An exposed strand edge poses a particular chemical problem: its backbone amides and carbonyls need precisely aligned hydrogen-bond partners, while the nonpolar side chains beside it need covering without stranding nearby charges away from water. The site on this target, a DUF1795 domain-containing protein from Actinomycetes, combined such an edge with loops bearing proline, aromatic and acidic residues.

Target sequence: MSESFVLQSGSGSRWVLYPPQDPYGDGYVLALPTELHGDGMTATAVVEIDGIFVNPQTVRLSEFFTRLAAGWRGWDGVRHWTSARGQLTIEATHDGFGRVSLAVTLRAAEIAPSFAPWSATLLFGVEADRELGPLALRLSQFLETEP

Starting 68-residue minibinder: SPERTFFIEAQYLKNGKIVTKDLEIEARGEDEVAEKAEEMLREKGAPENVIKKFIERLRELVREELAQ

The predicted pose of the binder on its target:
């Protein structure tokens, strides 16, 4: 069993997820311990993920990456995913030449409406054809019950 | 009230992993959505404590959806 999920850039930056938790035992709010490591910067937050959605316009994190992988040939604009409270945001752009840039943003929990005291963003480059599918699979296997 | 379709995604933790259950419910109001969702989640094997909390929140979300 994997103790963490890690996406590492060529520069050594890392996006790390630890196993999801249900600290309240209620299934309503899940917790995903998350870290970003960059040159001179480490950001850590416990990302809240809602346990229920009605007619959602967004998909769960693993499905977002699965859909990115399915679109490896290219897409226009920015595909984005955000956690329920905006603490983790992924923005994916495709350069049209087989490279995807993932902007991973981690934000502190809000201490007032629309006010989070810090945020951090790191960029990760992946090859759309070769790397995106394995990345999506690895993330799904880490987070979710296997079929 | 007319019948509407509700697409519900429920997630809970089982053995350190996230389990996702997708529900498609046709219902005329909040009570019917809640009753059908509870039955479907139980049939799909969700734990009782999870179902209780899900239904509490589901009613709020359906109420908001119906108010649109």
């Amino acid at each position: 069993m994997s103790e963490s999920f890690v996406l590492q850039s060529g520069s050594g930056s890392r996006w790390v997820l630890y196993p999801p938790q249900d600290p309240y035992g209620d299934g309503y709010v899940l917790a995903l311990p998350t870290e970003l490591h960059g040159d001179g910067m480490t950001a850590t937050a416990v990302v809240e993920i809602d346990g229920i959605f009605v007619n959602p316009q967004t998909v769960r994190l693993s499905e977002f990456f699965t859909r990115l992988a399915a679109g490896w040939r290219g897409w226009d604009g920015v595909r984005h995913w955000t956690s329920a409270r905006g603490q983790l945001t992924i923005e994916a752009t495709h350069d049209g030449f087989g490279r995807v840039s993932l902007a991973v943003t981690l934000r502190a929990a809000e201490i007032a409406p629309s006010f989070a005291p810090w945020s951090a963003t790191l960029l990760f480059g992946v090859e759309a054809d070769r790397e995106l599918g394995p990345l999506a699979l690895r993330l799904s296997q880490f987070l979710e019950t296997e079929p | 009230s007319p019948e509407r379709t509700f697409f519900i995604e429920a997630q809970y933790l089982k053995n350190g992993k996230i389990v996702t259950k997708d529900l498609e419910i046709e219902a005329r109001g909040e009570d019917e959505v809640a009753e059908k969702a509870e039955e479907m989640l139980r049939e799909k094997g969700a734990p009782e404590n999870v179902i209780k909390k899900f239904i509490e929140r589901l009613r709020e979300l359906v109420r908001e959806e119906l108010a649109q």

The binder's first strand paired with the target backbone at Gly51, Phe53 and Asn55. Its second strand paired with target Leu143 and Thr145, and its second helix covered target Ile52. Each step changed the parent sequence, meaning the best design up to that point. All structures and binding outcomes here were computed by a predictive model rather than measured.

## Step 1: Position 10

Binder Ala10, a first-strand residue that grazed target Gly51 and Ile52, was changed to Thr. The predicted effect was strongly negative, and the parent sequence was kept. No reliable bound arrangement emerged, so it is only an inference that a branched side chain was too bulky here.

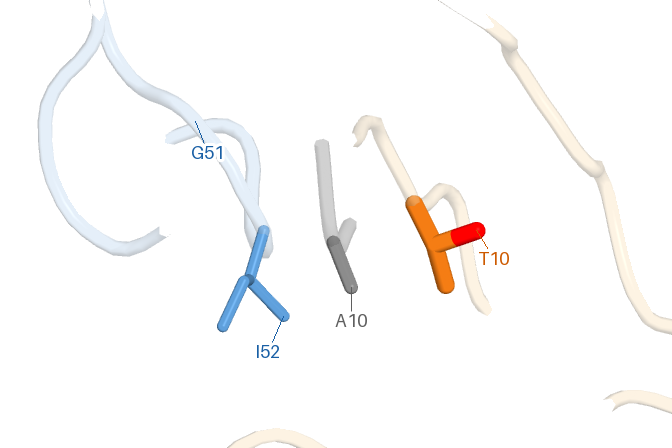
Binder Ala10 to Thr beside target Gly51 and Ile52, with the old side chain gray, the new one orange and target residues blue. The close-ups each come from a single predicted structure, whose polar contacts are dashed; some don't hold up in repeat predictions, and the text doesn't count them.

## Step 2: Positions 3 and 54

Two binder changes came together, Glu3 to Leu and Phe54 to Leu. Glu3 sat in a loop without lasting target contact, while Phe54, on the second helix, rested against target Gly51 and Ile52. Predicted binding was stronger, and both changes entered the parent sequence.

Leu54 kept the same partners, and Leu3 stayed clear of the target. A smaller aliphatic group may have fitted this patch better than the ring, although neither change was tested alone.

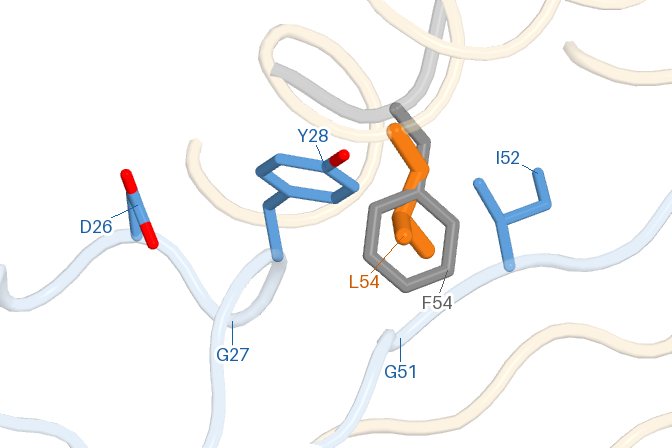
Binder Phe54 to Leu, with target Tyr28, Gly51 and Ile52.

## Step 3: Positions 7 and 53

Binder Phe7 to Leu was paired with Lys53 to Arg. Phe7 hydrogen-bonded through its backbone to target Asn55, and the helical Lys53 touched target Asp26. Predicted binding was essentially unchanged, so neither was adopted.

Leu7 preserved the backbone bonds. Arg53 formed a salt bridge with target Asp26 and reached Tyr28, which showed that an added charge pair need not bring a net gain.

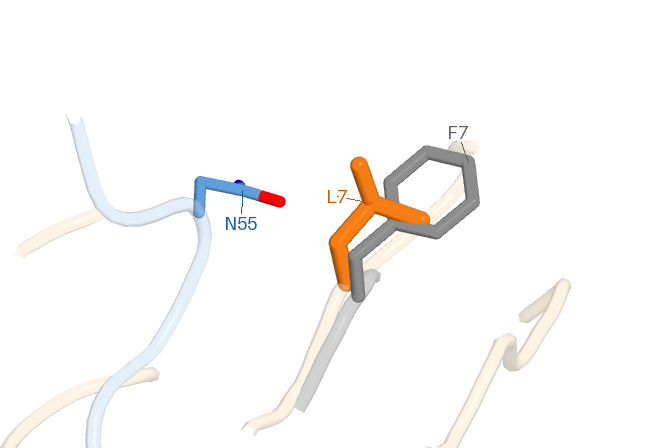
Binder Phe7 to Leu beside target Asn55.

## Step 4: Position 11

Binder Gln11 to Asn shortened a first-strand side chain by one methylene. The glutamine had shared a backbone hydrogen bond with target Gly51 and touched both Gly51 and Arg60. The predicted effect was positive, and Asn11 was carried forward.

Asn11 held on to target Gly51 but no longer touched Arg60. The shorter amide was perhaps easier to accommodate beside the paired strands.

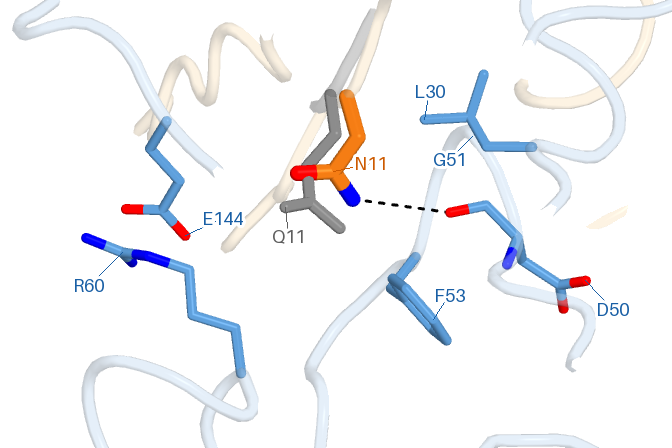
Binder Gln11 to Asn, with target Asp50, Gly51, Phe53 and Arg60.

## Step 5: Position 11 again

Next came binder Asn11 to Tyr, replacing the small amide that lay against target Gly51. Predicted binding was much weaker, and Asn11 stayed.

The tyrosine kept the backbone bond and touched target Ile49, Gly51, Phe53 and Arg60. Broader contact was therefore no guarantee of improvement. Together with the previous step, this suggested that the position suited a compact residue.

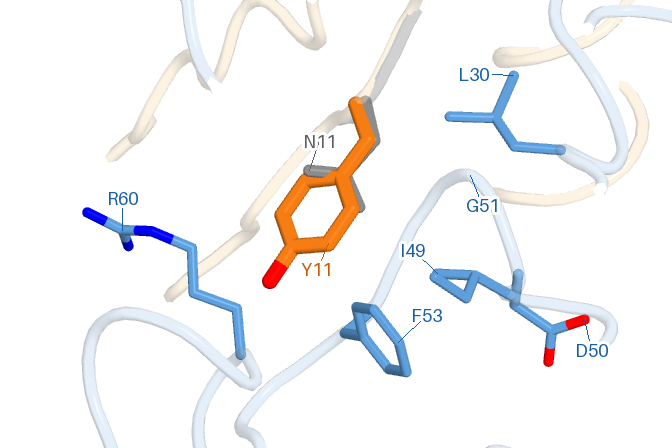
Binder Asn11 to Tyr among target Ile49, Gly51, Phe53 and Arg60.

## Step 6: Positions 54 and 58

On the binder's second helix, Leu54 to Ile accompanied Leu58 to Tyr. Both leucines had covered target Ile52, and Leu54 also met Gly51. The pair had a large negative predicted effect and was discarded.

Ile54 only brushed target Ile52, and Tyr58 lay on Val54 instead. Binder Leu61 also lost target Ile52, and binder Glu65 lost its hydrogen bond to target Asn55. The altered shapes probably disturbed the seating of the helix.

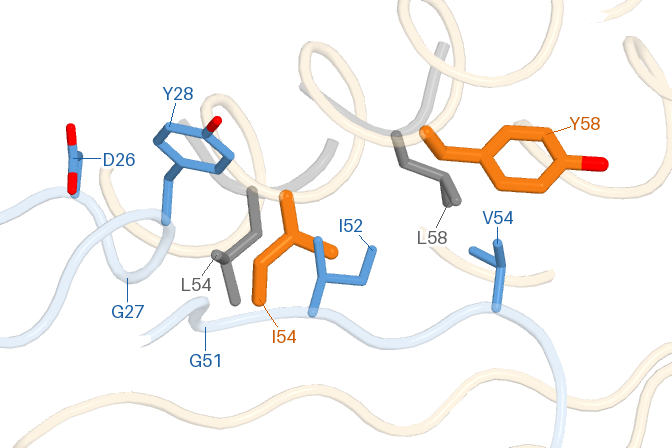
Binder Leu54 to Ile and Leu58 to Tyr, with target Gly51, Ile52 and Val54.

## Step 7: Positions 7 and 18

This step combined binder Phe7 to Ser with Ile18 to Val. Phe7 bonded to target Asn55. Ile18, on the second strand, nestled against target Pro20, Leu30, Leu143 and Glu144, with backbone bonds to Leu143 and Thr145. Predicted binding became far weaker, and the parent sequence stood.

Ser7 kept its backbone bonds, but Val18 retained only the Pro20 and Leu30 contacts and the Leu143 bond. Valine may have underfilled the patch, though serine could also have destabilized the first strand.

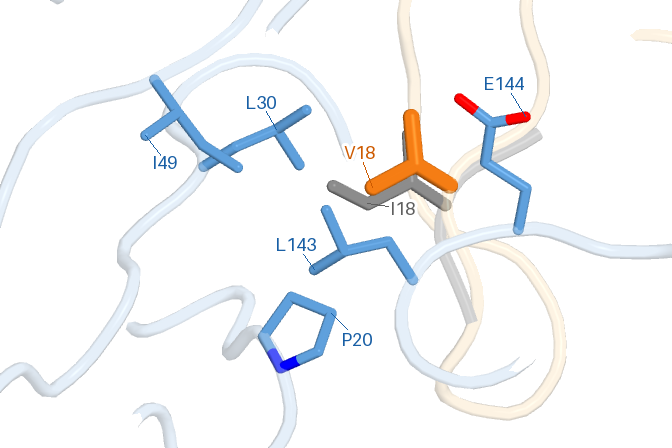
Binder Ile18 to Val, with target Pro20, Leu30, Leu143 and Glu144.

## Step 8: Positions 13 and 18

Binder Leu13 to Asn was tried with Ile18 to Tyr. Leu13, on the first strand, had touched target Pro20, Gln21, Asp22 and Leu30, sharing the proline and leucine with Ile18. The predicted effect was sharply negative, and neither change was kept.

Asn13 paired with target Gly27 instead, while Tyr18 stayed on Pro20 and Leu30 without the backbone bonds to Leu143 and Thr145. Binder Lys17 and Thr20 lost contacts too, suggesting that the second strand had shifted.

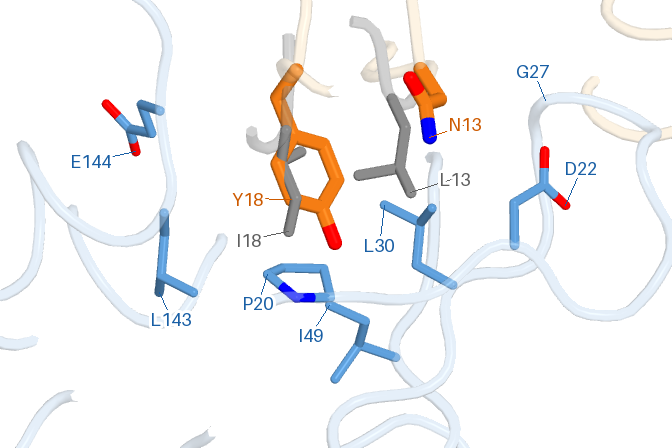
Binder Leu13 to Asn and Ile18 to Tyr, with target Pro20, Gly27, Leu30 and Leu143.

## Step 9: Positions 13 and 56

Binder Leu13 to Glu altered the residue lying across target Pro20 to Asp22 and Leu30, while Glu56 to Asp altered a helix position with no regular target partner. Much weaker predicted binding left the parent sequence in place.

The variant could not be placed on the target with confidence. A carboxylate plausibly suited neither the nonpolar patch nor the like charge of target Asp22.

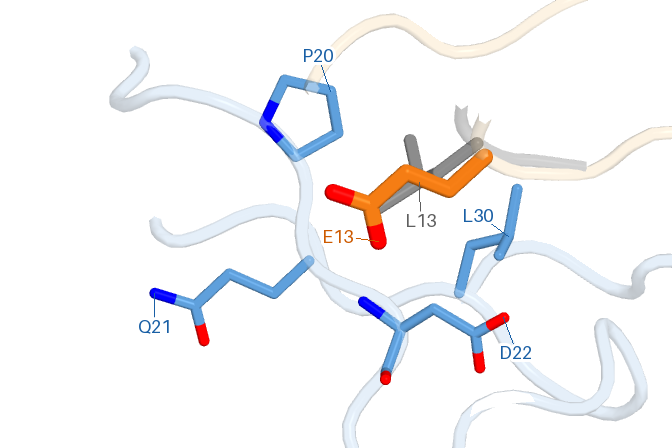
Binder Leu13 to Glu, laid onto the parent's pose, with target Pro20, Gln21, Asp22 and Leu30.

## Step 10: Positions 9 and 61

Binder Glu9 to Asn came with Leu61 to Phe. Glu9, on the first strand, lay against target Phe53 and paired with its backbone, and the helical Leu61 covered target Ile52 and Val54. The predicted effect was heavily negative, so both were dropped.

Both new residues kept the same partners, leaving the loss unexplained by contacts.

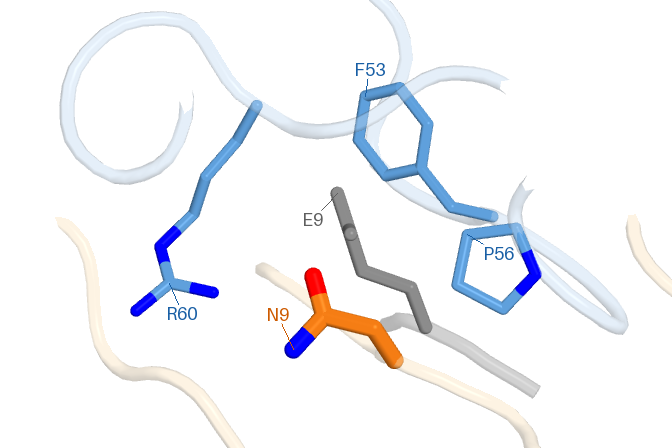
Binder Glu9 to Asn, with target Phe53, Pro56 and Arg60.

## Step 11: Positions 18 and 19

Neighbors on the binder's second strand changed together, Ile18 to Met and Val19 to Glu. Ile18 occupied the patch around target Pro20, Leu30 and Leu143, while Val19 skimmed Thr145. Predicted binding was far weaker, and the pair was set aside.

Met18 preserved the backbone bonds but packed only against Leu30, and Glu19 remained peripheral. Poorer packing may have contributed, as may the removal of two β-branched residues, which generally favor strands.

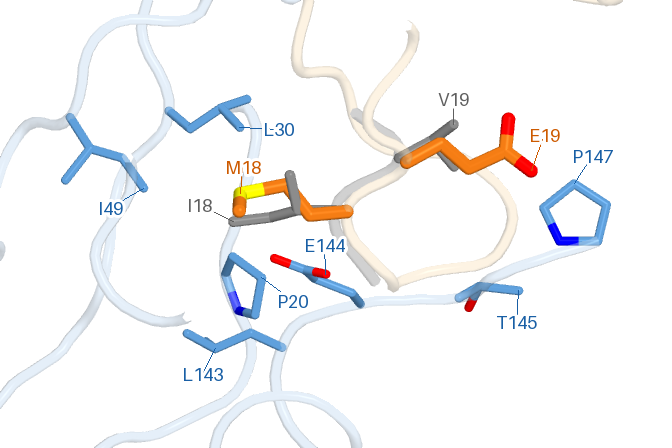
Binder Ile18 to Met and Val19 to Glu, with target Pro20, Leu30, Leu143 and Thr145.

## Step 12: Positions 9 and 56

Binder Glu9 to Leu, opposite target Phe53, was combined with Glu56 to Asn, away from the interface. The predicted effect was negative, and both glutamates stayed.

Leu9 reproduced the Phe53 contacts, and Asn56 found no steady partner, so the contacts offered no clear cause.

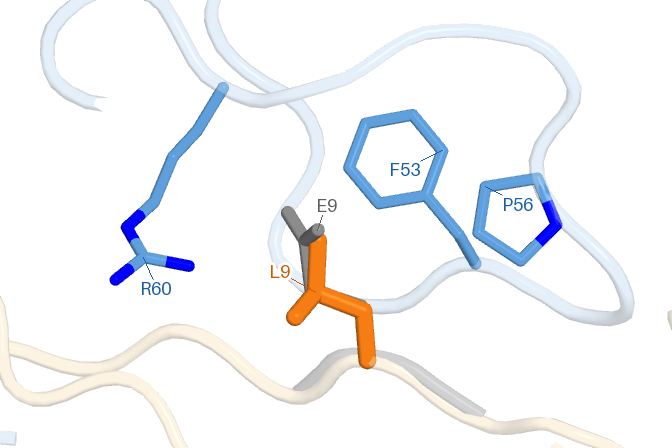
Binder Glu9 to Leu near target Phe53, Pro56 and Arg60.

## Step 13: Positions 54 and 57

The binder helix received Leu54 to Ser and Arg57 to Glu. Leu54 had touched target Gly51 and Ile52, and Arg57 had lain along Tyr28 and Ile52. The variant was predicted to bind much more weakly and was not retained.

Ser54 touched target Phe53 instead, and Glu57 kept only Tyr28. Withdrawing both side chains from Ile52 was a likely cost.

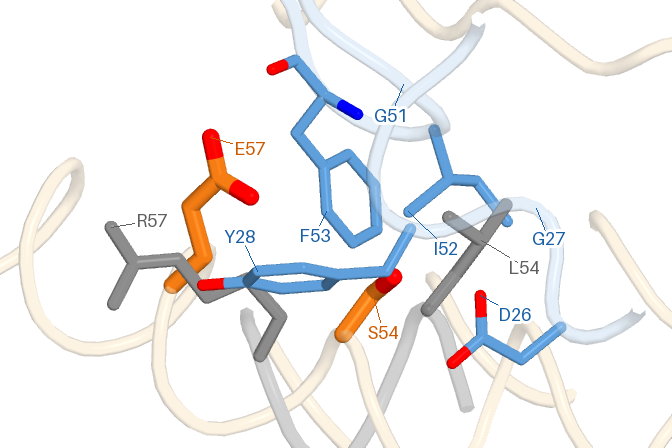
Binder Leu54 to Ser and Arg57 to Glu, with target Tyr28, Gly51, Ile52 and Phe53.

## Step 14: Position 9

Binder Glu9 to Ile was made alone, at the residue paired with target Phe53. Predicted binding weakened, and Glu9 remained.

Ile9 kept the Phe53 interactions and added target Pro56. These contacts did not explain the decline, but nonpolar character alone was evidently not enough here.

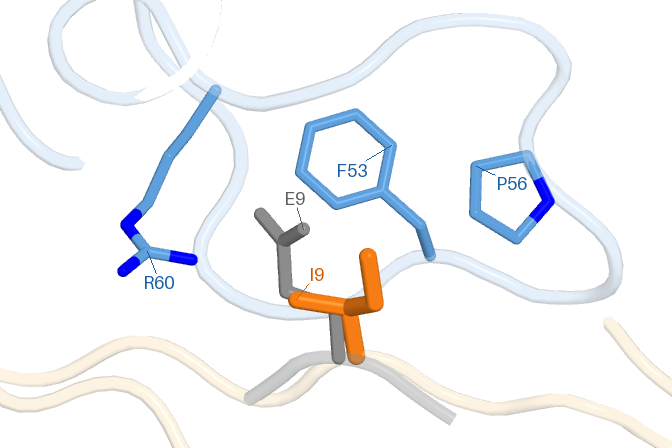
Binder Glu9 to Ile beside target Phe53, Pro56 and Arg60.

## Step 15: Positions 6 and 54

Binder Phe6 to Leu accompanied Leu54 to Ile. Phe6, on the first strand, made glancing contact with target Val54 and Asn55, and Leu54 sat on Gly51 and Ile52. With a negative predicted effect, the pair was rejected.

Leu6 stayed marginal, and Ile54 lost Gly51, although binder Asn11 gained a hydrogen bond to that glycine and binder Tyr12 reached target Gly27. Both variants containing Ile54 thus lost its Gly51 contact, hinting that leucine's branching fitted better.

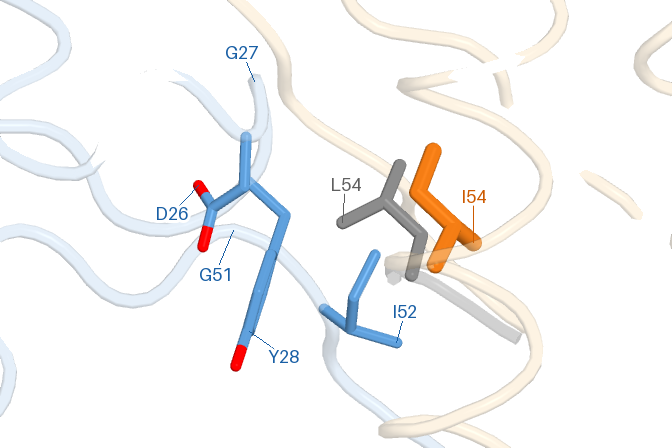
Binder Leu54 to Ile, with target Gly27, Tyr28, Gly51 and Ile52.

## Step 16: Positions 9 and 61 again

Binder Glu9 to Met was paired with Leu61 to Lys. The glutamate had rested on target Phe53, and the leucine on Ile52 and Val54. Predicted binding was stronger, and this variant became the parent sequence.

Met9 kept the Phe53 interactions. Lys61 still covered Ile52 and Val54 and added a salt bridge to target Asp50. Binder Glu60 gained a hydrogen bond to target Tyr28, while binder Ile8 and Asn11 stopped packing against target Ile52 and Gly51, respectively. Lysine's hydrocarbon stem and charged tip plausibly suited a nonpolar patch bordered by an acid, but the two changes' contributions were not separated.

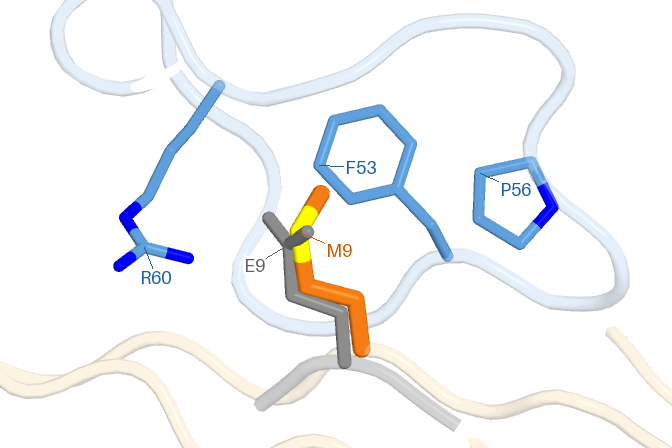
Binder Glu9 to Met, with target Phe53, Pro56 and Arg60.

## Step 17: Position 9 again

Binder Met9 to Tyr put an aromatic ring at the position touching target Phe53. The predicted effect was negative, and Met9 was retained.

Tyr9 kept the Phe53 interactions and reached target Pro56, and binder Asn11 regained its packing on target Gly51. As with isoleucine, reaching Pro56 brought no benefit, and the contacts did not reveal why.

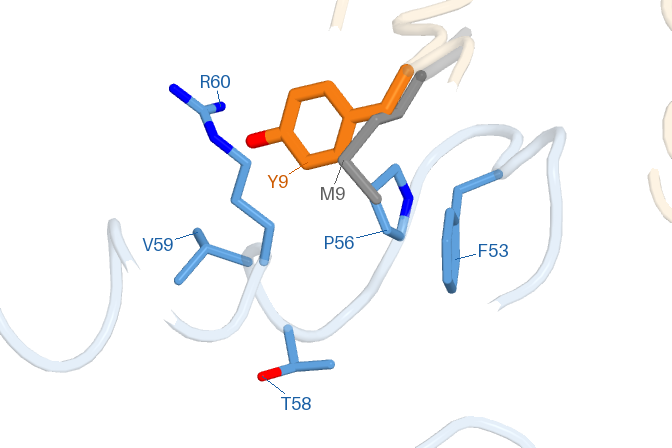
Binder Met9 to Tyr, with target Phe53, Pro56, Thr58, Val59 and Arg60.

## The resulting design

The best design came from step 16 and carried Glu3 to Leu, Glu9 to Met, Gln11 to Asn, Phe54 to Leu and Leu61 to Lys. Its predicted binding was far stronger than that of the starting design, and its interface was modelled with confidence.

Final sequence: SPLRTFFIMANYLKNGKIVTKDLEIEARGEDEVAEKAEEMLREKGAPENVIKKLIERLREKVREELAQ

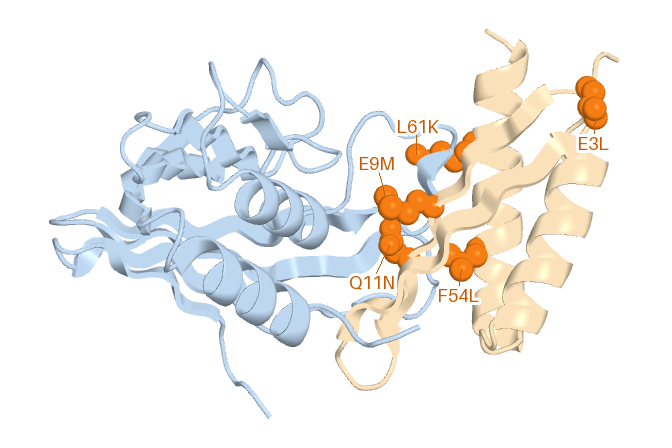
The whole final complex, with the target pale blue, the binder pale orange and side chains differing from the start as orange spheres.

## What the predictions favored

The predictions favored two intact stretches of backbone pairing: binder positions 7, 9 and 11 with target Asn55, Phe53 and Gly51, and binder position 18 with target Leu143 and Thr145. Along these strands, they preferred a compact Asn at 11, and aliphatic Leu13 and Ile18 over the target's Pro20 and Leu30 patch. Met served better than Tyr at 9.

On the binder helix, they favored Leu54, Arg57 and Leu58 around target Ile52, with Lys61 covering the same residue while reaching target Asp50. The preferences on the helix and at 13 and 18 rested on paired changes and were less certain.

The changes to avoid in the binder were added bulk at 10 or 11, polar residues at 13, reshaping Ile18, and anything that uncovered target Ile52. Extra contacts alone were a poor guide to predicted binding.